The target is a DUF6933 domain-containing protein from Belliella.

Target sequence: MKNINAILSIYSSKKLTPLLGKNFHKTTPKVVAEKINPLYCWFGDIYYLDRKKYLIFCNAKTRVIFMIGPYQVDNKIHFMNIFHDQLKKHLSKFFADPENYFEKVEDIGYLEKPDKGATAFLNRVKEDLNYSKAYRKSEGNQMKLPEDFEIMFERYPISIKGKFFSQKIDS

Starting minibinder sequence: MSASGFPFEGLLPIILRHLEEALEENSDEINDLIEIYMRVLEEIKEEGDEEAYEKHRERFVEFLRKLAARRQ

Predicted complex (target, then binder):
Amino acid sequence: MKNINAILSIYSSKKLTPLLGKNFHKTTPKVVAEKINPLYCWFGDIYYLDRKKYLIFCNAKTRVIFMIGPYQVDNKIHFMNIFHDQLKKHLSKFFADPENYFEKVEDIGYLEKPDKGATAFLNRVKEDLNYSKAYRKSEGNQMKLPEDFEIMFERYPISIKGKFFSQKIDS
Amino acid sequence: MSASGFPFEGLLPIILRHLEEALEENSDEINDLIEIYMRVLEEIKEEGDEEAYEKHRERFVEFLRKLAARRQ
């Protein structure tokens, strides 16, 4: 794994898959088990707010999350280009040296099997967003995405083996 | 350092919900969650938002009373 090039990989839920583009699985190779590197694997799902769609991605190794949206499918652009650009925008929150992360990436791929932990974590994130929406409404405010997600979730409790970690990366 | 014009206030209700779950389940995560809540409270105080600080401090104290009662 060390000095081995990484495959930037995504898993999409059944609801998310149609939004990746009609030819996504034909133009994106499946990642074989021997080449899976969890640090380069992202599990995606959809959050709906006010009739808009937002994509939430969770890192398989760190449980770091970020959001893309409002999102609509664009069959003119391969989704992995959109994903790569969006991840690049957020990477400074995850790593002190984001260029080193992408230097290891030589290919893209899709993951066929879900990760039960990532699925459960993303469901909790969506539940927490619903709670935050209700709380903000009770205070006379409206939740706005993706901005409120980005600010609110900088210190989101990430449960890894009974520990919670901040997503914010200290400089 | 606070990096945004929106304070972390919206996160505290979420952390409090996690605290209530940890209390109900007797989870050892509760101490880590308490630390996170206090850290966010201190950041709000450092930014000078006294109204948000007092609001969320009162909710935190209420939680701590529940925790103390469970240990009795």
């Amino acid at each position: 794994m060390k000095n081995i090039n990484a495959i930037l990989s995504i898993y999409s839920s059944k609801k998310l898959t149609p939004l990746l583009g009609k030819n996504f699985h034909k133009t994106t190779p499946k990642v074989v088990a021997e080449k899976i590197n969890p640090l380069y694997c992202w599990f995606g799902d959809i959050y709906y707010l006010d009739r808009k769609k937002y994509l939430i991605f969770c890192n398989a190794k760190t449980r770091v999350i970020f959001m893309i949206g409002p999102y609509q499918v664009d069959n003119k652009i391969h989704f992995m280009n959109i994903f790569h650009d969006q991840l690049k925008k957020h990477l400074s929150k995850f790593f002190a040296d984001p260029e080193n992360y992408f230097e290891k990436v030589e290919d893209i791929g899709y993951l066929e099997k879900p990760d039960k932990g990532a699925t459960a974590f993303l469901n909790r994130v969506k539940e927490d967003l619903n709670y935050s929406k209700a709380y903000r409404k009770s205070e006379g405010n409206q939740m706005k995405l993706p901005e409120d997600f980005e600010i609110m979730f900088e210190r989101y409790p990430i449960s890894i083996k009974g520990k919670f970690f901040s997503q914010k990366i200290d400089s | 350092m606070s990096a945004s014009g929106f304070p972390f206030e919206g996160l505290l209700p979420i952390i409090l919900r996690h605290l209530e779950e940890a209390l109900e389940e007797n989870s050892d995560e509760i101490n880590d969650l308490i630390e996170i809540y206090m850290r966010v409270l201190e950041e709000i105080k450092e930014e000078g938002d006294e109204e948000a600080y007092e609001k969320h401090r009162e909710r935190f104290v209420e939680f701590l009373r529940k925790l103390a009662a469970r240990r009795q």

All structures and binding effects described here are computed predictions, and none has been measured.

The first candidate applies E29D/L33M/K55E to the starting binder, which serves as the template. It shortens an acid and swaps leucine for flexible methionine in helix 2, and reverses a charge in helix 3. The template cannot be placed reliably on the target, so what its residues touch is unknown. The combination is expected to hurt binding. Its placement is also uncertain, and contacts offer no explanation.

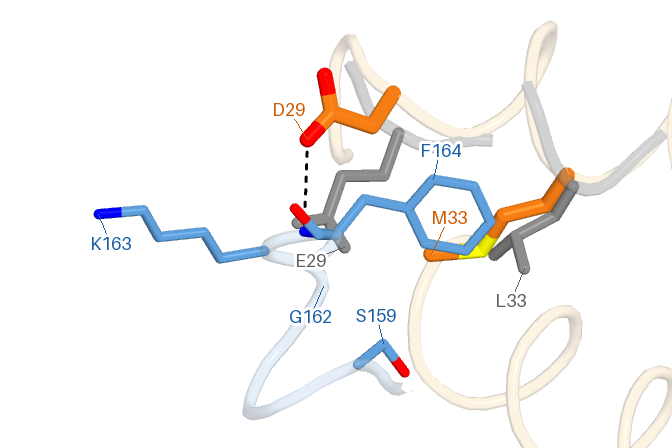
E29D/L33M near target S159, G162, K163 and F164, with the old binder laid onto the new pose; old side chains are gray, new ones orange and target residues blue. Throughout, dashed lines are the polar contacts of just the one model drawn; the text counts only contacts that most of the models share.

I15E puts an acid in place of a helix 1 isoleucine whose partners are unknown. This candidate is predicted to bind more weakly and has no dependable pose. Burying a charge is costly, so the position may prefer a nonpolar side chain.

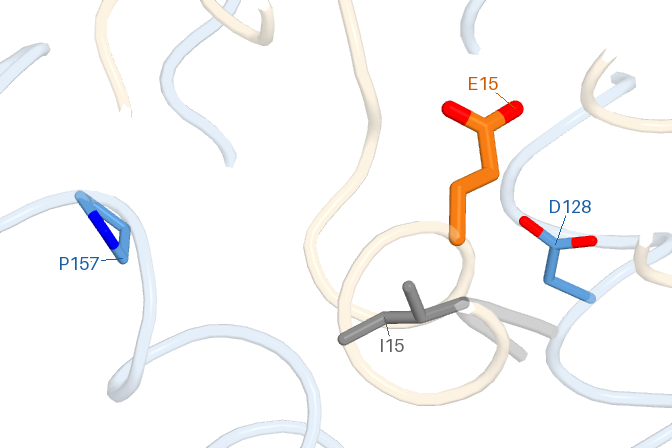
I15E with target D128 and P157.

L11Q/H18Y/D32W brings an amide and a phenol into helix 1 and replaces a small helix 2 acid with tryptophan. Together they are expected to reduce affinity. The binding geometry is unresolved, and no single change can be blamed.

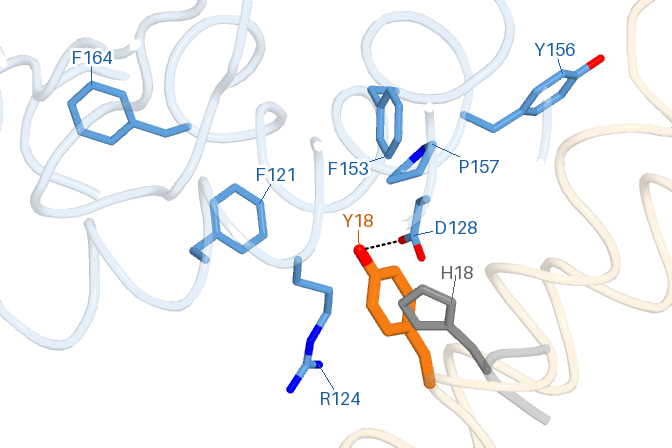
H18Y among target residues including R124, D128, Y156 and F164.

L11Q/I14E turns two hydrophobic residues, about a turn apart on helix 1, into polar ones. Weaker binding is predicted, again without a trustworthy pose. The pair may erode a nonpolar face needed for folding or docking.

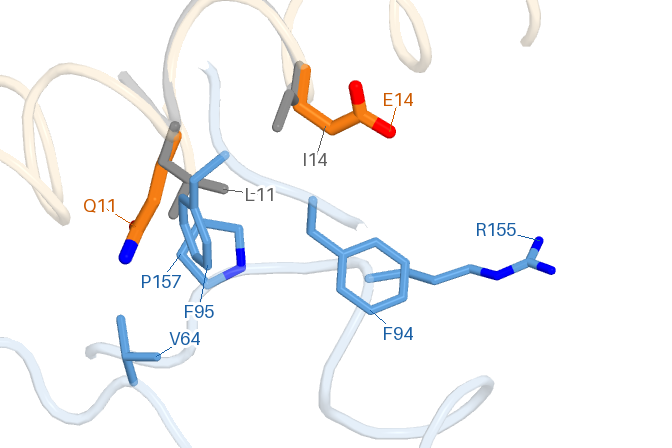
L11Q/I14E near target V64, F94, F95, R155 and P157, with the old binder superimposed on the new pose.

Along helix 2, E29L/I36M/E43F replaces two glutamates with hydrophobic residues and an isoleucine with methionine. This is expected to hurt. The extra nonpolar surface does not settle the binder on a definite site.

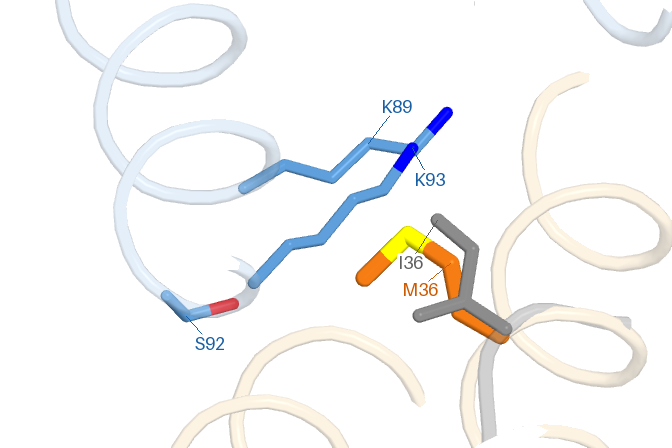
I36M near target K89, S92 and K93, with the old binder overlaid on the new pose.

L11A trims the helix 1 leucine to a methyl side chain and is expected to reduce affinity. No contacts can be assigned, but as a lone change it suggests that the bulk of binder L11 is useful.

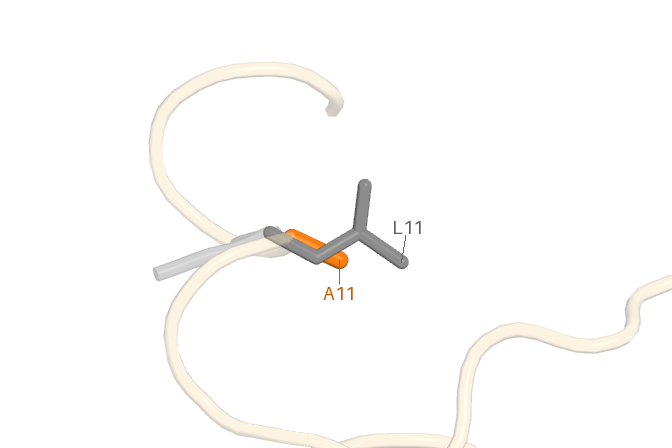
L11A, with the old binder laid onto the new pose and no target residue near enough to draw.

F8A removes an aromatic ring from helix 1. The candidate is predicted to bind more weakly. Its docking stays ambiguous, though alanine may simply be too small to pack well here.

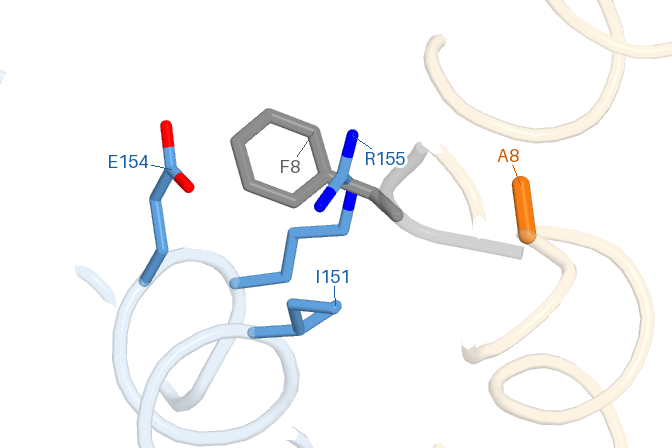
F8A beside target I151, E154 and R155.

L33I keeps the size of a helix 2 side chain but moves its branch next to the backbone. The change is expected to hurt. Shape, or isoleucine's lower preference for helices, could matter, but there is no reliable complex in which to check.

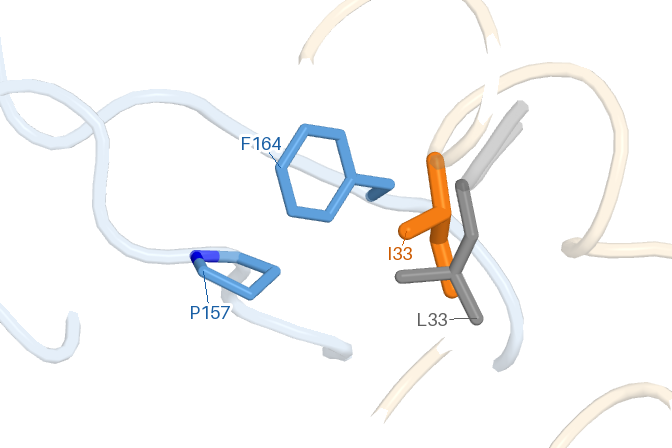
L33I with target P157 and F164.

E21D/I36V/E43Q shortens a helix 1 acid, and in helix 2 shrinks an isoleucine and neutralizes a glutamate. The set is expected to reduce affinity, for reasons its uncertain pose cannot reveal. The starting sequence remains the template.

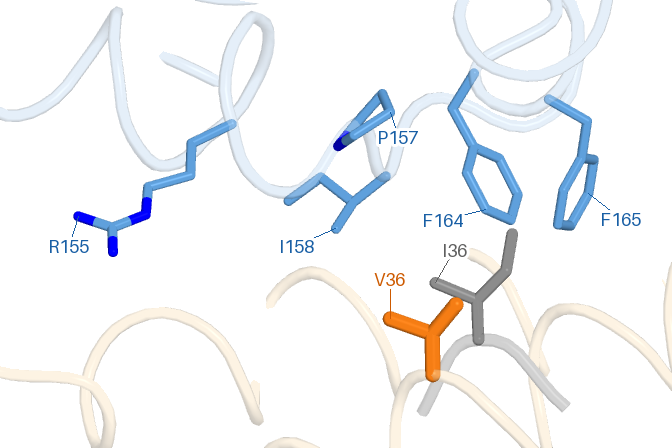
I36V among target R155, P157, I158, F164 and F165.

P13A replaces a proline within helix 1, again with no known target partners. This candidate is predicted to bind more tightly and becomes the template. The binder now takes a well-defined position, with its A13 resting against target Y131 and Y135. Proline lacks the backbone NH needed for helical hydrogen bonding, so alanine probably allows a more regular helix while fitting beside the two rings.

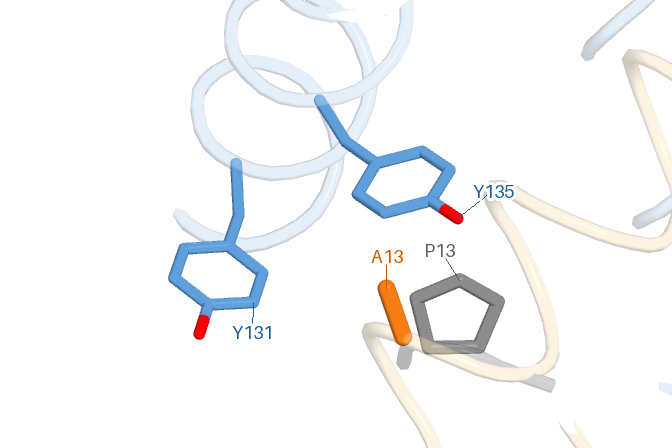
P13A beside target Y131 and Y135.

P7A changes an earlier proline in the same helix, one that lies against target D148, I151 and M152. It is expected to enhance affinity and is carried forward. Binder A7 keeps target D148 and I151 but loses M152. The contacts do not explain the gain, which may reflect a backbone preference in this particular sequence.

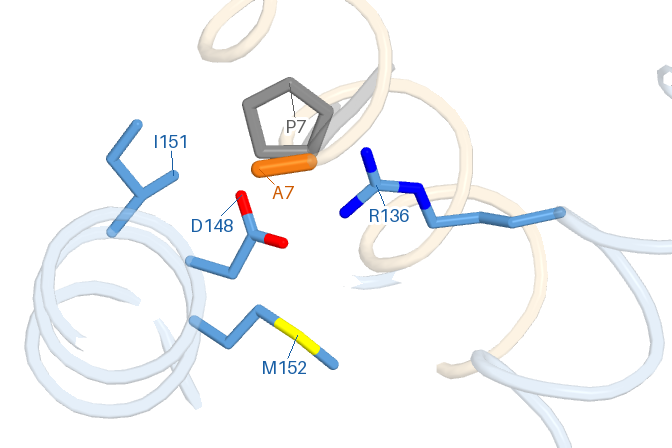
P7A with target R136, D148, I151 and M152.

F6K/G10A alters two more helix 1 positions. In the template, F6 leans on target R136 and N141, while G10 only grazes target S132 and Y135. The pair is expected to help, and both changes join the template. Binder K6 retains target N141, and A10 takes over the contact with target R136. Elsewhere, binder I14 leaves target S132, binder R17 loses both a salt bridge to target E127 and an unfavorable approach to target R124, and binder E9 nears the like-charged target E139. Alanine may steady the helix, and lysine may suit a polar edge, but their contributions cannot be separated.

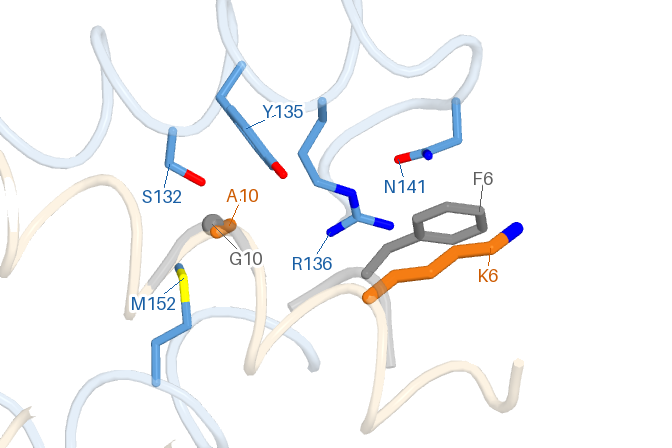
F6K/G10A with target S132, Y135, R136, N141 and M152.

K6Y puts an aromatic ring where the binder's lysine touches target N141. The candidate is predicted to bind far more weakly, so K6 stays. The tyrosine reaches target R136 as well as N141, binder R17 gains a salt bridge to target D128, and binder E9 moves away from target E139. These apparently favorable shifts do not account for the loss. One possibility is that lysine's positive charge is valuable near this acidic part of the target.

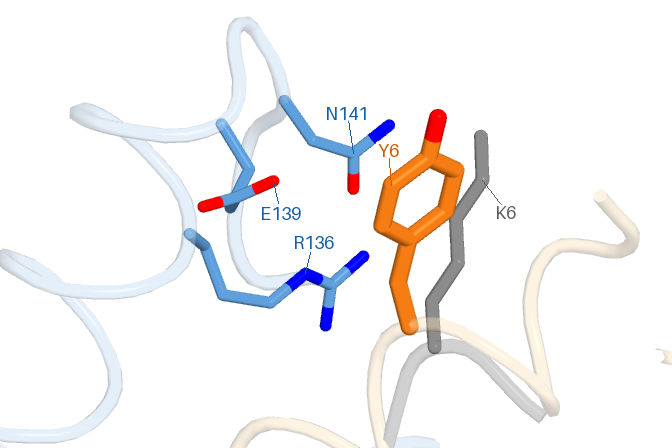
K6Y near target R136, E139 and N141.

S4R/F8L/E43D spans two helices. In helix 1, S4 brushes target I151, and F8 sits against target I151 and R155; in helix 2, E43 lies along that same arginine and forms a salt bridge with it. The combination is expected to enhance affinity and becomes the template. Binder R4 now rests on target I151 and pairs with target E154. Binder L8 keeps only the isoleucine contact, and D43 keeps the salt bridge. New packing also appears between binder A10 and target Y135, binder L11 and target Y156, and binder I15 and target P157. The added charge pair may anchor the helix while the smaller side chains let it settle, although no change is tested alone.

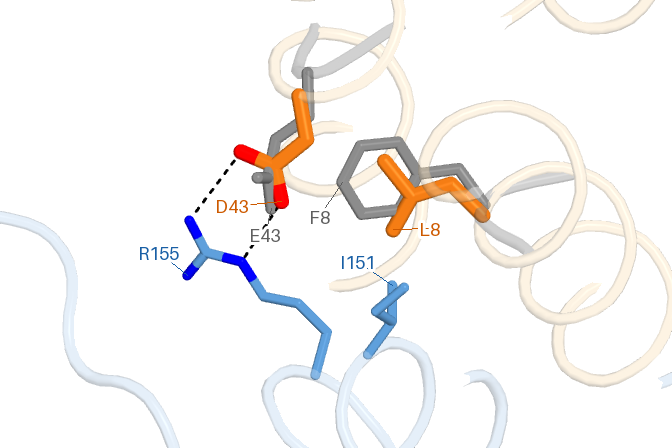
F8L/E43D beside target I151 and R155.

I44V/K55R shortens a helix 2 residue with no persistent target contact and replaces the helix 3 lysine that pairs with target E139. Predicted affinity is essentially unchanged, and the template is retained. Neither V44 nor R55 of the binder engages the target consistently, which suggests that the lost salt bridge contributes little.

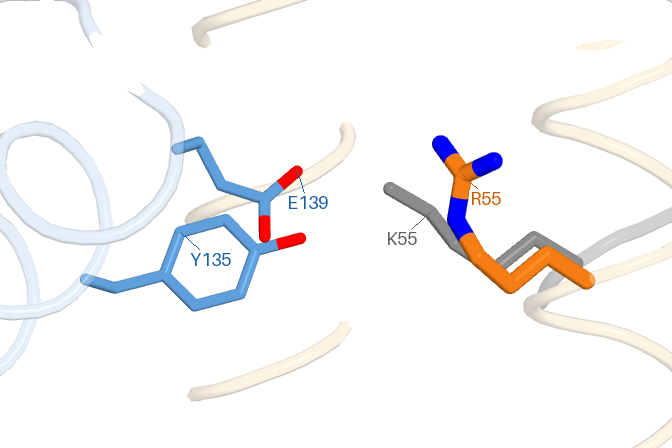
K55R with target Y135 and E139.

A3E/A7P adds an acid near the start of helix 1 and restores a proline. Both template alanines meet target D148 and I151, A3 only faintly. The pair is expected to make little difference and is not adopted. Binder E3 skims target I151, P7 regains target M152, and binder A10 loses target Y135. Alanine's earlier advantage at position 7 may therefore depend on its neighbors, or be offset here by A3E.

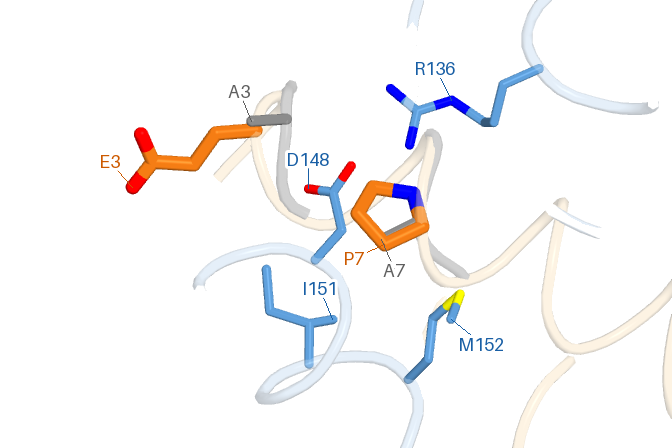
A3E/A7P with target R136, D148, I151 and M152.

L11V/R39N/D43Q changes three residues around target R155. In helix 1, L11 nestles against target M152, R155 and Y156. In helix 2, R39 lies against target R155 despite their like charges and forms a salt bridge to target D170, while D43 pairs with target R155. The candidate is expected to reduce affinity sharply and is set aside. Binder V11 no longer reaches target Y156, N39 has no lasting contact, and Q43 hardly meets target R155. Binder A10 also loses target Y135. Removing two salt bridges along with hydrophobic packing is the likely cause, though each change's share is unknown.

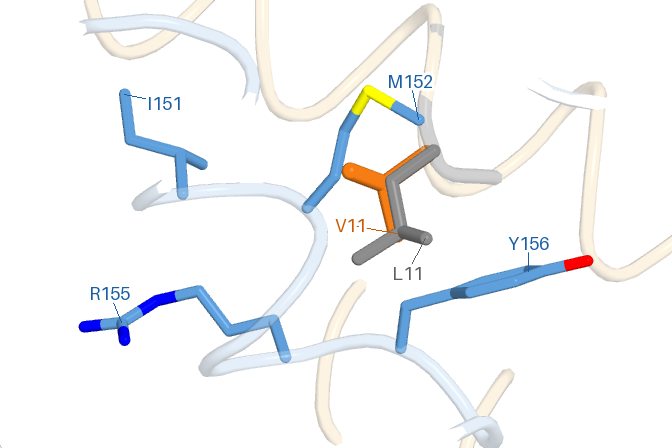
L11V among target I151, M152, R155 and Y156.

A10M/H18Y/R39H enlarges two helix 1 residues and replaces the helix 2 arginine that pairs with target D170. In the template, A10 touches target Y135 and R136, and H18 rests on target R124 while hydrogen bonding to target D128. Much weaker binding is predicted, and the template stands. Binder M10 adds target S132, D148 and M152, and Y18 hydrogen bonds to target R124, D128 and Y156 while reaching P157 and F164. Binder H39 and D43 both lie against target R155, but the bridge to target D170 is gone, and binder K6 leaves target N141. The lost charge pair or strain from the bulkier residues may outweigh the gains, so a longer set of contacts need not mean tighter predicted binding.

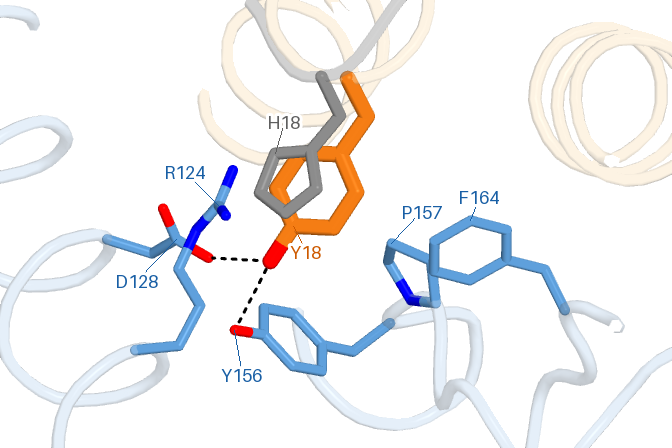
H18Y with target R124, D128, Y156, P157 and F164.

The best design carries S4R/F6K/P7A/F8L/G10A/P13A/E43D. It is predicted to bind far more tightly than the starting binder, and its interface is modelled with confidence.

Final sequence: MSARGKALEALLAIILRHLEEALEENSDEINDLIEIYMRVLEDIKEEGDEEAYEKHRERFVEFLRKLAARRQ

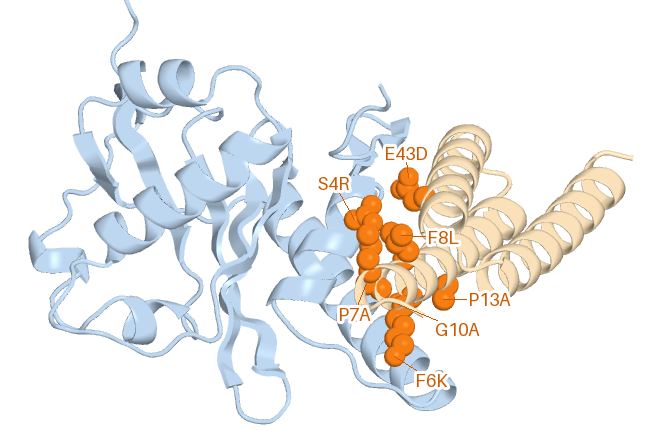
The final complex, with the target pale blue, the binder pale orange and side chains that differ from the start as orange spheres.

For this target, the predictions favor a regular first helix with small side chains facing target Y135 and R136. Alanine in place of proline at binder position 13 has the clearest support, since that change alone yields a defined pose. Alanine also suits positions 7 and 10, with less clear-cut evidence. Alongside them, aliphatic binder residues L8, L11 and I15 cover target I151, M152, Y156 and P157. Polar residues border this strip: binder R4 pairs with target E154, K6 meets target N141, and binder R17 and H18 engage target D128.

On helix 2, the favored design sets nonpolar L33 and I36 against target P157 and F164, with binder D32 hydrogen bonding to the backbone of target F164. Binder R39 and D43 supply charges complementary to target D170 and R155, respectively. The helix 3 salt bridge from K55 appears dispensable.

The predictions argue against proline at binder position 13, tyrosine at 6, alanine at 8 or 11, glutamate at 15 and isoleucine at 33. More tentatively, because the changes come in groups, they discourage removing the charges at 39 and 43 or enlarging the side chains at 10 and 18, even when the larger residues touch more of the target.